# Shaping a Minibinder for High-Potential Iron-Sulfur Protein

The target is the high-potential iron-sulfur protein of Halochromatium salexigens.

Target sequence: QDLPHVDPATDPTAQALKYSEDAANADRAAAARPGKPPEEQFCHNCQFVLADSGEWRPCSLFPGKAVHETGWCASWTLKAG

Starting binder: EAEMWMREQLGISETLMNMVPPEDLGDLPERFAELKRLFRERDAREFFRKWIPFIIDLTEQYERAEAAGRGVQ

Predicted structure:
């Protein structure tokens, strides 16, 4: 399914979540979180991402839109085990 | 640490709540107040258990309001 991509420059939710399409460019320095160090945090291993594959993945925090699999946002949460 | 993580999520959640028209918030303000209580009690496990469905509902409500033309504050 071809959902529109979240645009970090114009989407107000993306701005609030500090979403970046490339996690390497994200401000993850304050992201000491249980489960993974900041450099291992990506949309593809996040609780809120809804698909197990694909470059662009639906995300519960951006209903009707897709995030990049190697992106990141400030609400990143390790997928529950 | 979990305290800083909870504090960060409360700040983000409040920012997002301010983007939703007040008539569309439903019970989200009460659920947010509960999250703040759990933060003060330092109950990280229960905080994130309740925060996950809360922030999903919140972002969904924002998008519904935007789609209906009510997203202007």

All structures here are computed rather than measured, so every effect on binding is a prediction.

## The helix 1 face

Step 1 puts valine in place of Glu8 in the starting binder, which serves as the baseline until a variant outperforms it. Taken alone, this variant may well bind the target less tightly than the baseline. Glutamate forms a salt bridge with target Arg33, whereas valine only grazes target Ala74. A short, branched, nonpolar side chain probably suits this spot beside a charged residue poorly, and Glu8 stays.

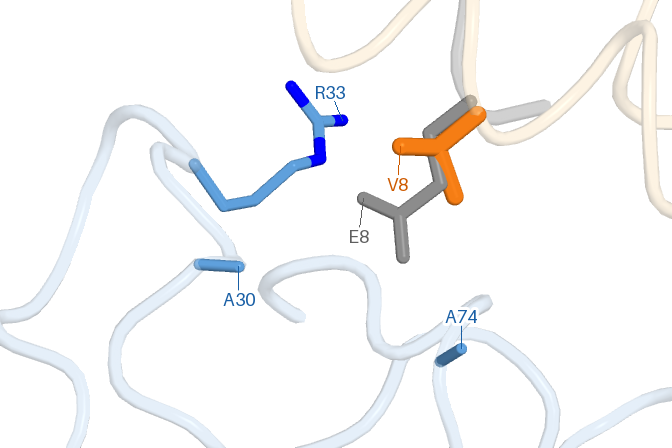
Valine (orange) in place of binder Glu8 (gray), with target Ala30, Arg33 and Ala74 in blue. The close-ups each come from a single predicted structure, whose polar contacts are dashed; some don't hold up in repeat predictions, and the text doesn't count them.

Step 2 puts tyrosine in place of the binder's Trp5. The computed result is far weaker binding. Tryptophan rests against target Arg33, Pro34 and Thr77, and the smaller tyrosine ring may be unable to span that surface. The variant cannot be placed reliably on the target, however, so this explanation is tentative. Trp5 is kept.

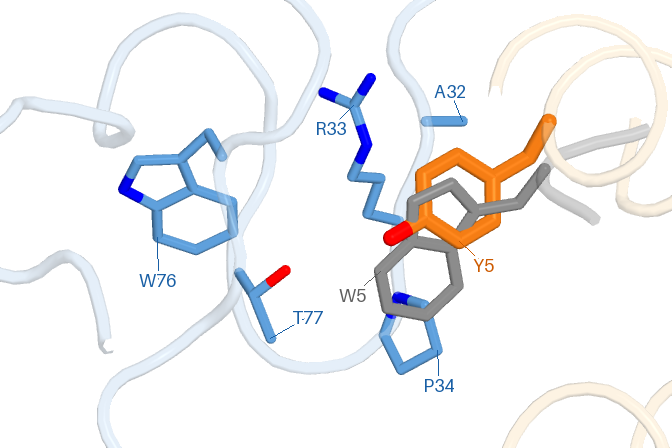
Tyrosine in place of binder Trp5, near target Arg33, Pro34 and Thr77.

Step 3 builds a variant from the baseline with asparagine in place of Met19. It is predicted to be much the weaker binder. Methionine lies against target Pro12, while the shorter, polar asparagine finds no lasting partner. The binder's Leu16 also loses its hold on target Thr13 and Ala16, which suggests that methionine helps seat this whole stretch of helix. The replacement is dropped.

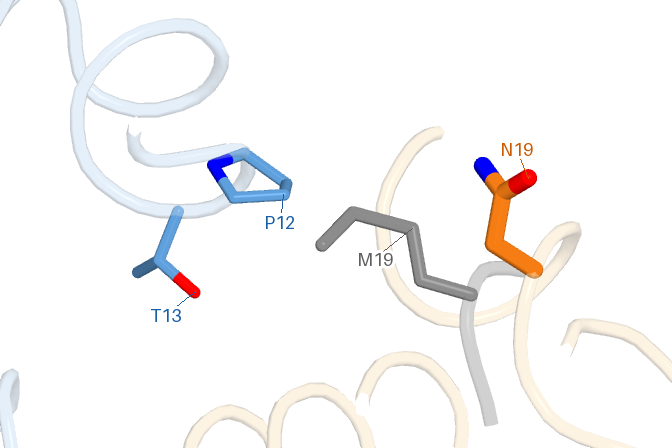
Asparagine in place of binder Met19, near target Pro12 and Thr13.

## Helix 3 and the amino terminus

Step 4 puts glutamine in place of the binder's Ile52. The likely effect is that binding gets neither stronger nor weaker. Isoleucine packs against target Gln47 and Phe48; glutamine keeps the contact with that aromatic ring and hydrogen-bonds to Gln47. Meanwhile, binder Thr59 loses its hydrogen bond to the backbone of target Ser60, so gains and losses may cancel. Ile52 remains.

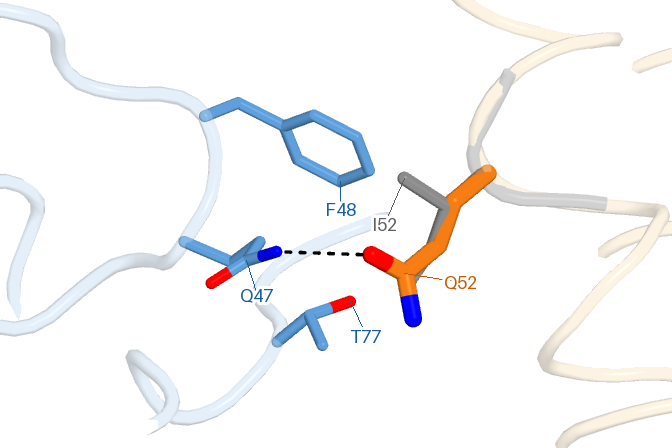
Glutamine in place of binder Ile52, with target Gln47, Phe48 and Thr77.

Step 5 puts alanine in place of the binder's Glu63. On its own, this variant may well bind far less tightly than the baseline. Glutamate lies against target Pro63 and forms a salt bridge with target Lys65, although it also sits near the like charge of target Asp11. Alanine offers neither reach nor polarity, but the variant yields no trustworthy model of the complex to show which matters. Glu63 stays.

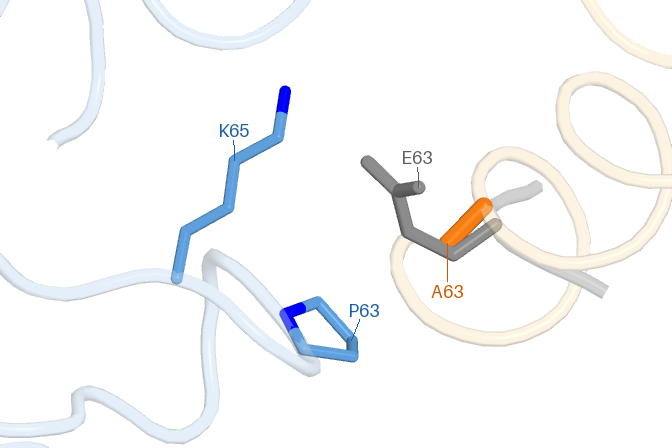
Alanine in place of binder Glu63, beside target Pro63 and Lys65.

Step 6 makes two replacements in the binder, serine in place of Glu1 and valine in place of Tyr62. The computed result for the pair is tighter binding. At the amino terminus, Glu1 only brushes target Ala32, whereas Ser1 makes a backbone-to-backbone hydrogen bond with it. On helix 3, Tyr62 skims target Pro12 and Thr13, and valine skims only Thr13. Binder Glu66 now settles against Pro12, perhaps using room left by the ring. Neither replacement is tested alone, so the credit belongs to the pair, and both enter the baseline.

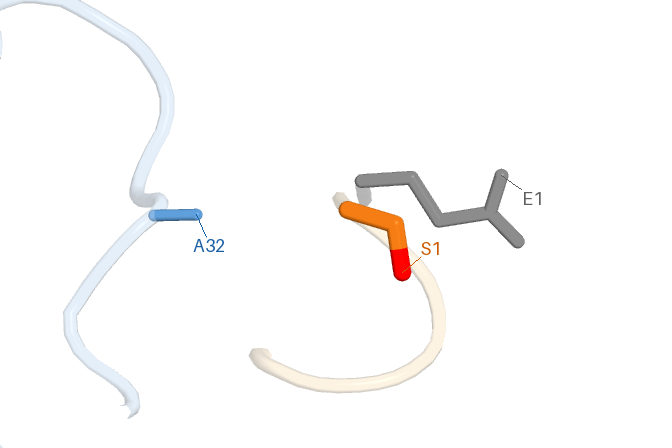
Serine in place of binder Glu1, next to target Ala32.

Step 7 builds on this new baseline with serine in place of Glu63. The variant is predicted to be neither a stronger nor a weaker binder. Serine gives up the salt bridge with target Lys65 but still touches target Pro63, which binder Glu60 now contacts too. The salt bridge therefore seems dispensable here. Serine's hydroxyl may supply something alanine lacks, though the two are tested on different baselines and the contacts do not settle the matter. Glu63 is retained.

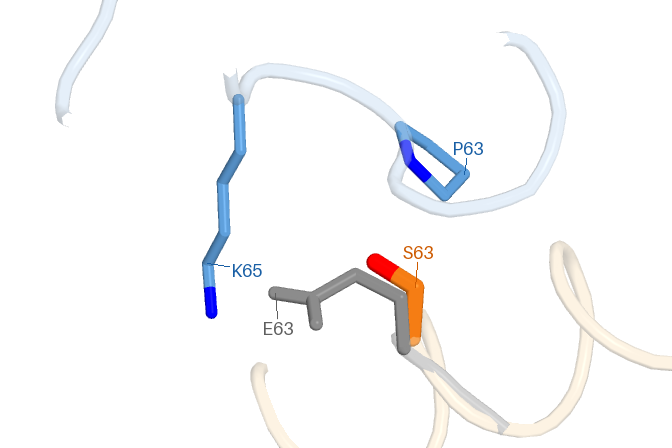
Serine in place of binder Glu63, beside target Pro63 and Lys65.

Step 8 puts lysine in place of the binder's Phe48. The likely effect is that binding stays about the same. Phenylalanine leans on target Thr77, while lysine makes only glancing contact with target Thr77 and Leu78. Elsewhere, binder Trp5 trades target Arg33 for Pro34, and binder Ile52 picks up target Gln47. The ring appears to contribute little that cannot be made up nearby, and the baseline is unchanged.

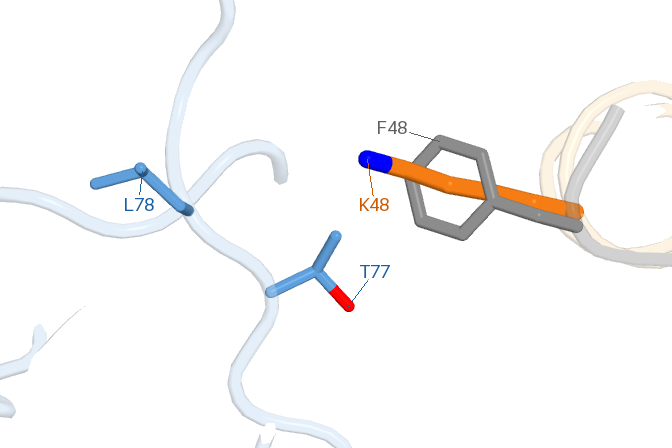
Lysine in place of binder Phe48, with target Thr77 and Leu78.

Step 9 puts tryptophan in place of the binder's Ile56. Taken alone, this variant may well bind much less tightly than the baseline. Isoleucine fits against target Phe48 and Ser60. Tryptophan still meets that phenylalanine and even hydrogen-bonds to Ser60, so the contacts alone do not explain the loss. One possibility is that the large ring strains a closely fitted patch. Ile56 stays.

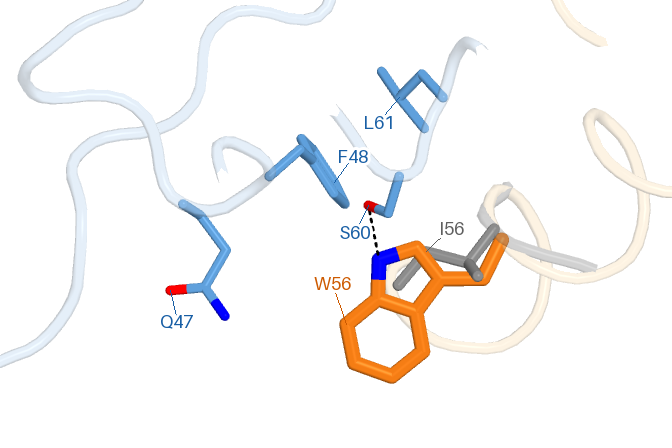
Tryptophan in place of binder Ile56, among target Gln47, Phe48, Ser60 and Leu61.

## The polar contacts of helix 1

Step 10 puts asparagine in place of the binder's Glu8. Computed binding is essentially unaltered. In this baseline, glutamate forms salt bridges with target Lys18 and Arg33, while asparagine merely brushes target Ala30. Set beside the valine of step 1, this suggests that polarity or shape matters more here than charge, although the baselines differ. Glu8 is kept.

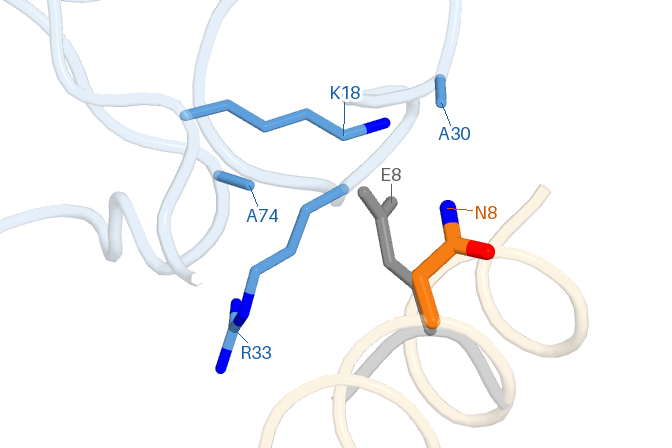
Asparagine in place of binder Glu8, with target Lys18, Ala30, Arg33 and Ala74.

Step 11 derives a variant from the baseline with alanine in place of Gln9. It is expected to be the weaker binder. Glutamine hydrogen-bonds to the backbone of target Ala74 and to target Ser75, against which it also rests. Alanine has no amide for these bonds and makes no stable contact. Binder Leu16 again parts from target Thr13 and Ala16, so Gln9 probably helps position the helix. The replacement is set aside.

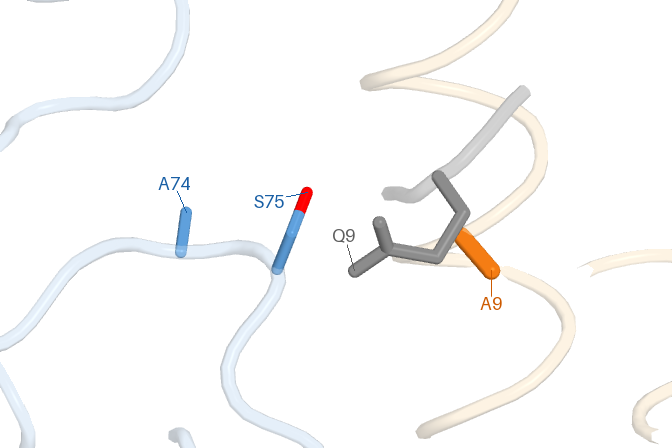
Alanine in place of binder Gln9, near target Ala74 and Ser75.

## The carboxy-terminal loop

Step 12 puts leucine in place of the binder's Gly71. The likely effect is that binding gets stronger. Glycine has no side chain and no persistent contact, whereas leucine reaches target Pro12, whose ring offers a nonpolar surface. Binder Glu66 also gains a salt bridge with target Lys65, though it approaches the like charge of target Asp11. Fuller burial of the proline plausibly contributes to the gain, and Leu71 joins the baseline.

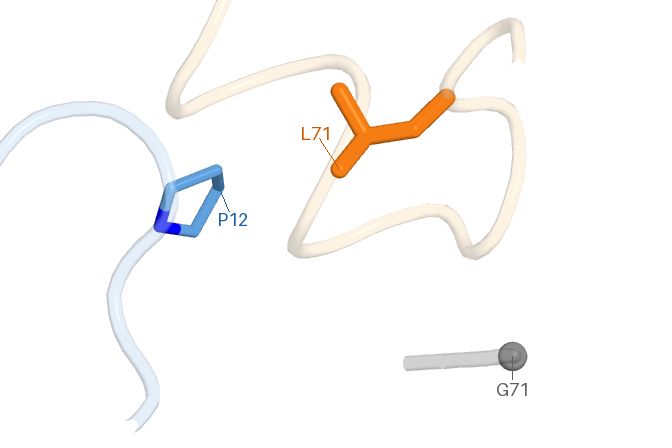
Leucine in place of binder Gly71, near target Pro12, with the old binder laid onto the new pose.

## Around target Ala16, Phe48 and Thr77

Step 13 changes both contacting helices of the binder, with isoleucine in place of Thr15 and phenylalanine in place of Ile56. Taken together, these replacements may well leave the binder holding far less tightly than the baseline. Position 15 only grazes target Ala16 with either side chain. At position 56, phenylalanine keeps the contact with target Ser60 but loses the one with target Phe48. The result echoes step 9 and hints that aromatic bulk fits poorly there, but Ile15 may share the blame. Neither replacement is kept.

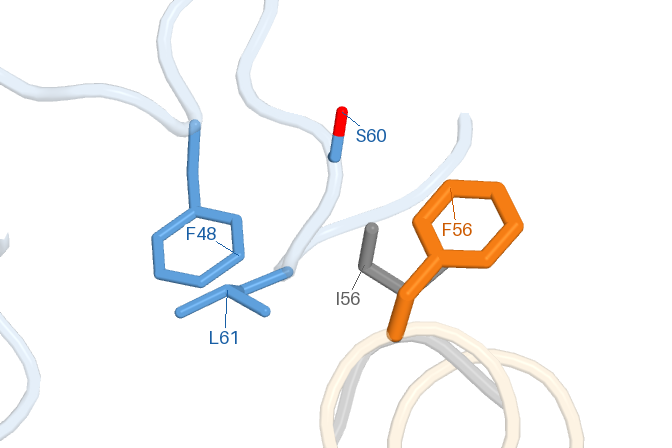
Phenylalanine in place of binder Ile56, with target Phe48, Ser60 and Leu61.

Step 14 again puts lysine in place of the binder's Phe48, now with Leu71 present. The computed result is slightly tighter binding. In this baseline, phenylalanine rests on target Arg33; lysine leaves it and lightly touches target Thr77. Binder Glu8 gains a salt bridge with Arg33, and binder Ile12 settles onto target Ala74. Removing the ring may free the arginine to pair with helix 1, but the neutral result of step 8 suggests that this small benefit depends on context. Lys48 is carried forward.

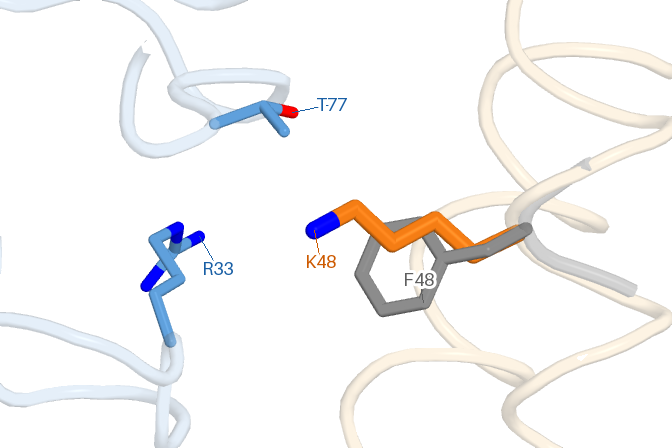
Lysine in place of binder Phe48, with target Arg33 and Thr77.

Step 15 builds on that baseline with glutamine in place of Trp51, on helix 3. The variant is predicted to bind neither more nor less strongly. Tryptophan lies against target Phe48 and Ser75, while glutamine scarcely reaches Ser75. New contacts from binder Ile52 to target Gln47 and from binder Thr59 to target Thr13 may compensate. A large interface residue is thus not always an essential one, though Trp51 stays.

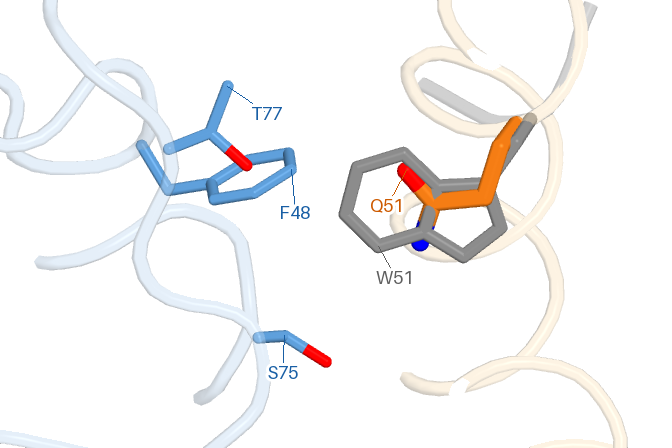
Glutamine in place of binder Trp51, near target Phe48, Ser75 and Thr77.

## The whole interface

The best design carries Ser1, Lys48, Val62 and Leu71. It is predicted to bind far better than the starting binder, and its interface is modeled with confidence.

Final binder: SAEMWMREQLGISETLMNMVPPEDLGDLPERFAELKRLFRERDAREFKRKWIPFIIDLTEQVERAEAAGRLVQ

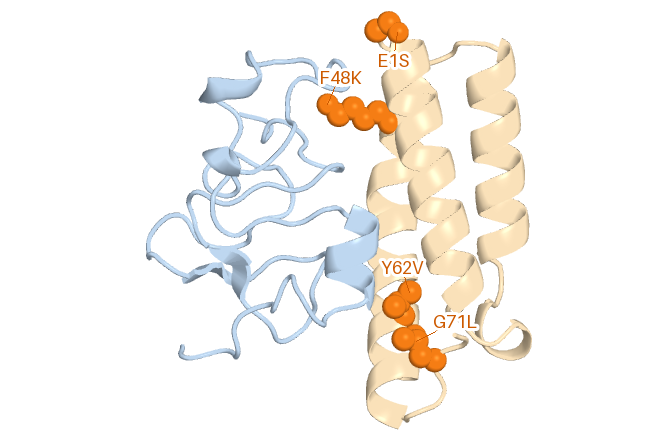
The final complex, with the target in pale blue, the binder in pale orange and the side chains that differ from the start as orange spheres.

The predictions favor a binder that covers two nonpolar patches. Around target Pro12, Thr13 and Ala16, they favor hydrophobic side chains with some reach, supplied by binder Leu16, Met19 and Leu71. Around target Phe48, Ser60 and Leu61, they favor the compact packing of binder Ile52, Ile55, Ile56 and Thr59, although positions 16, 55 and 59 are not themselves varied. On helix 1, they favor a hydrogen-bonding glutamine at position 9. They also favor tryptophan over tyrosine at position 5, even though Trp5 is not among the final model's steady contacts.

Binder Glu8 pairs with target Arg33, and binder Glu63 and Glu66 with target Lys65, yet neutral polar residues appear acceptable at positions 8 and 63. Binder positions 51 and 52 each tolerate glutamine, and position 48 slightly prefers lysine once Leu71 is present. The changes to avoid in the binder, on these predictions, are valine at 8, alanine at 9 or 63, a short polar residue at 19, and tryptophan, or probably any bulky aromatic ring, at 56.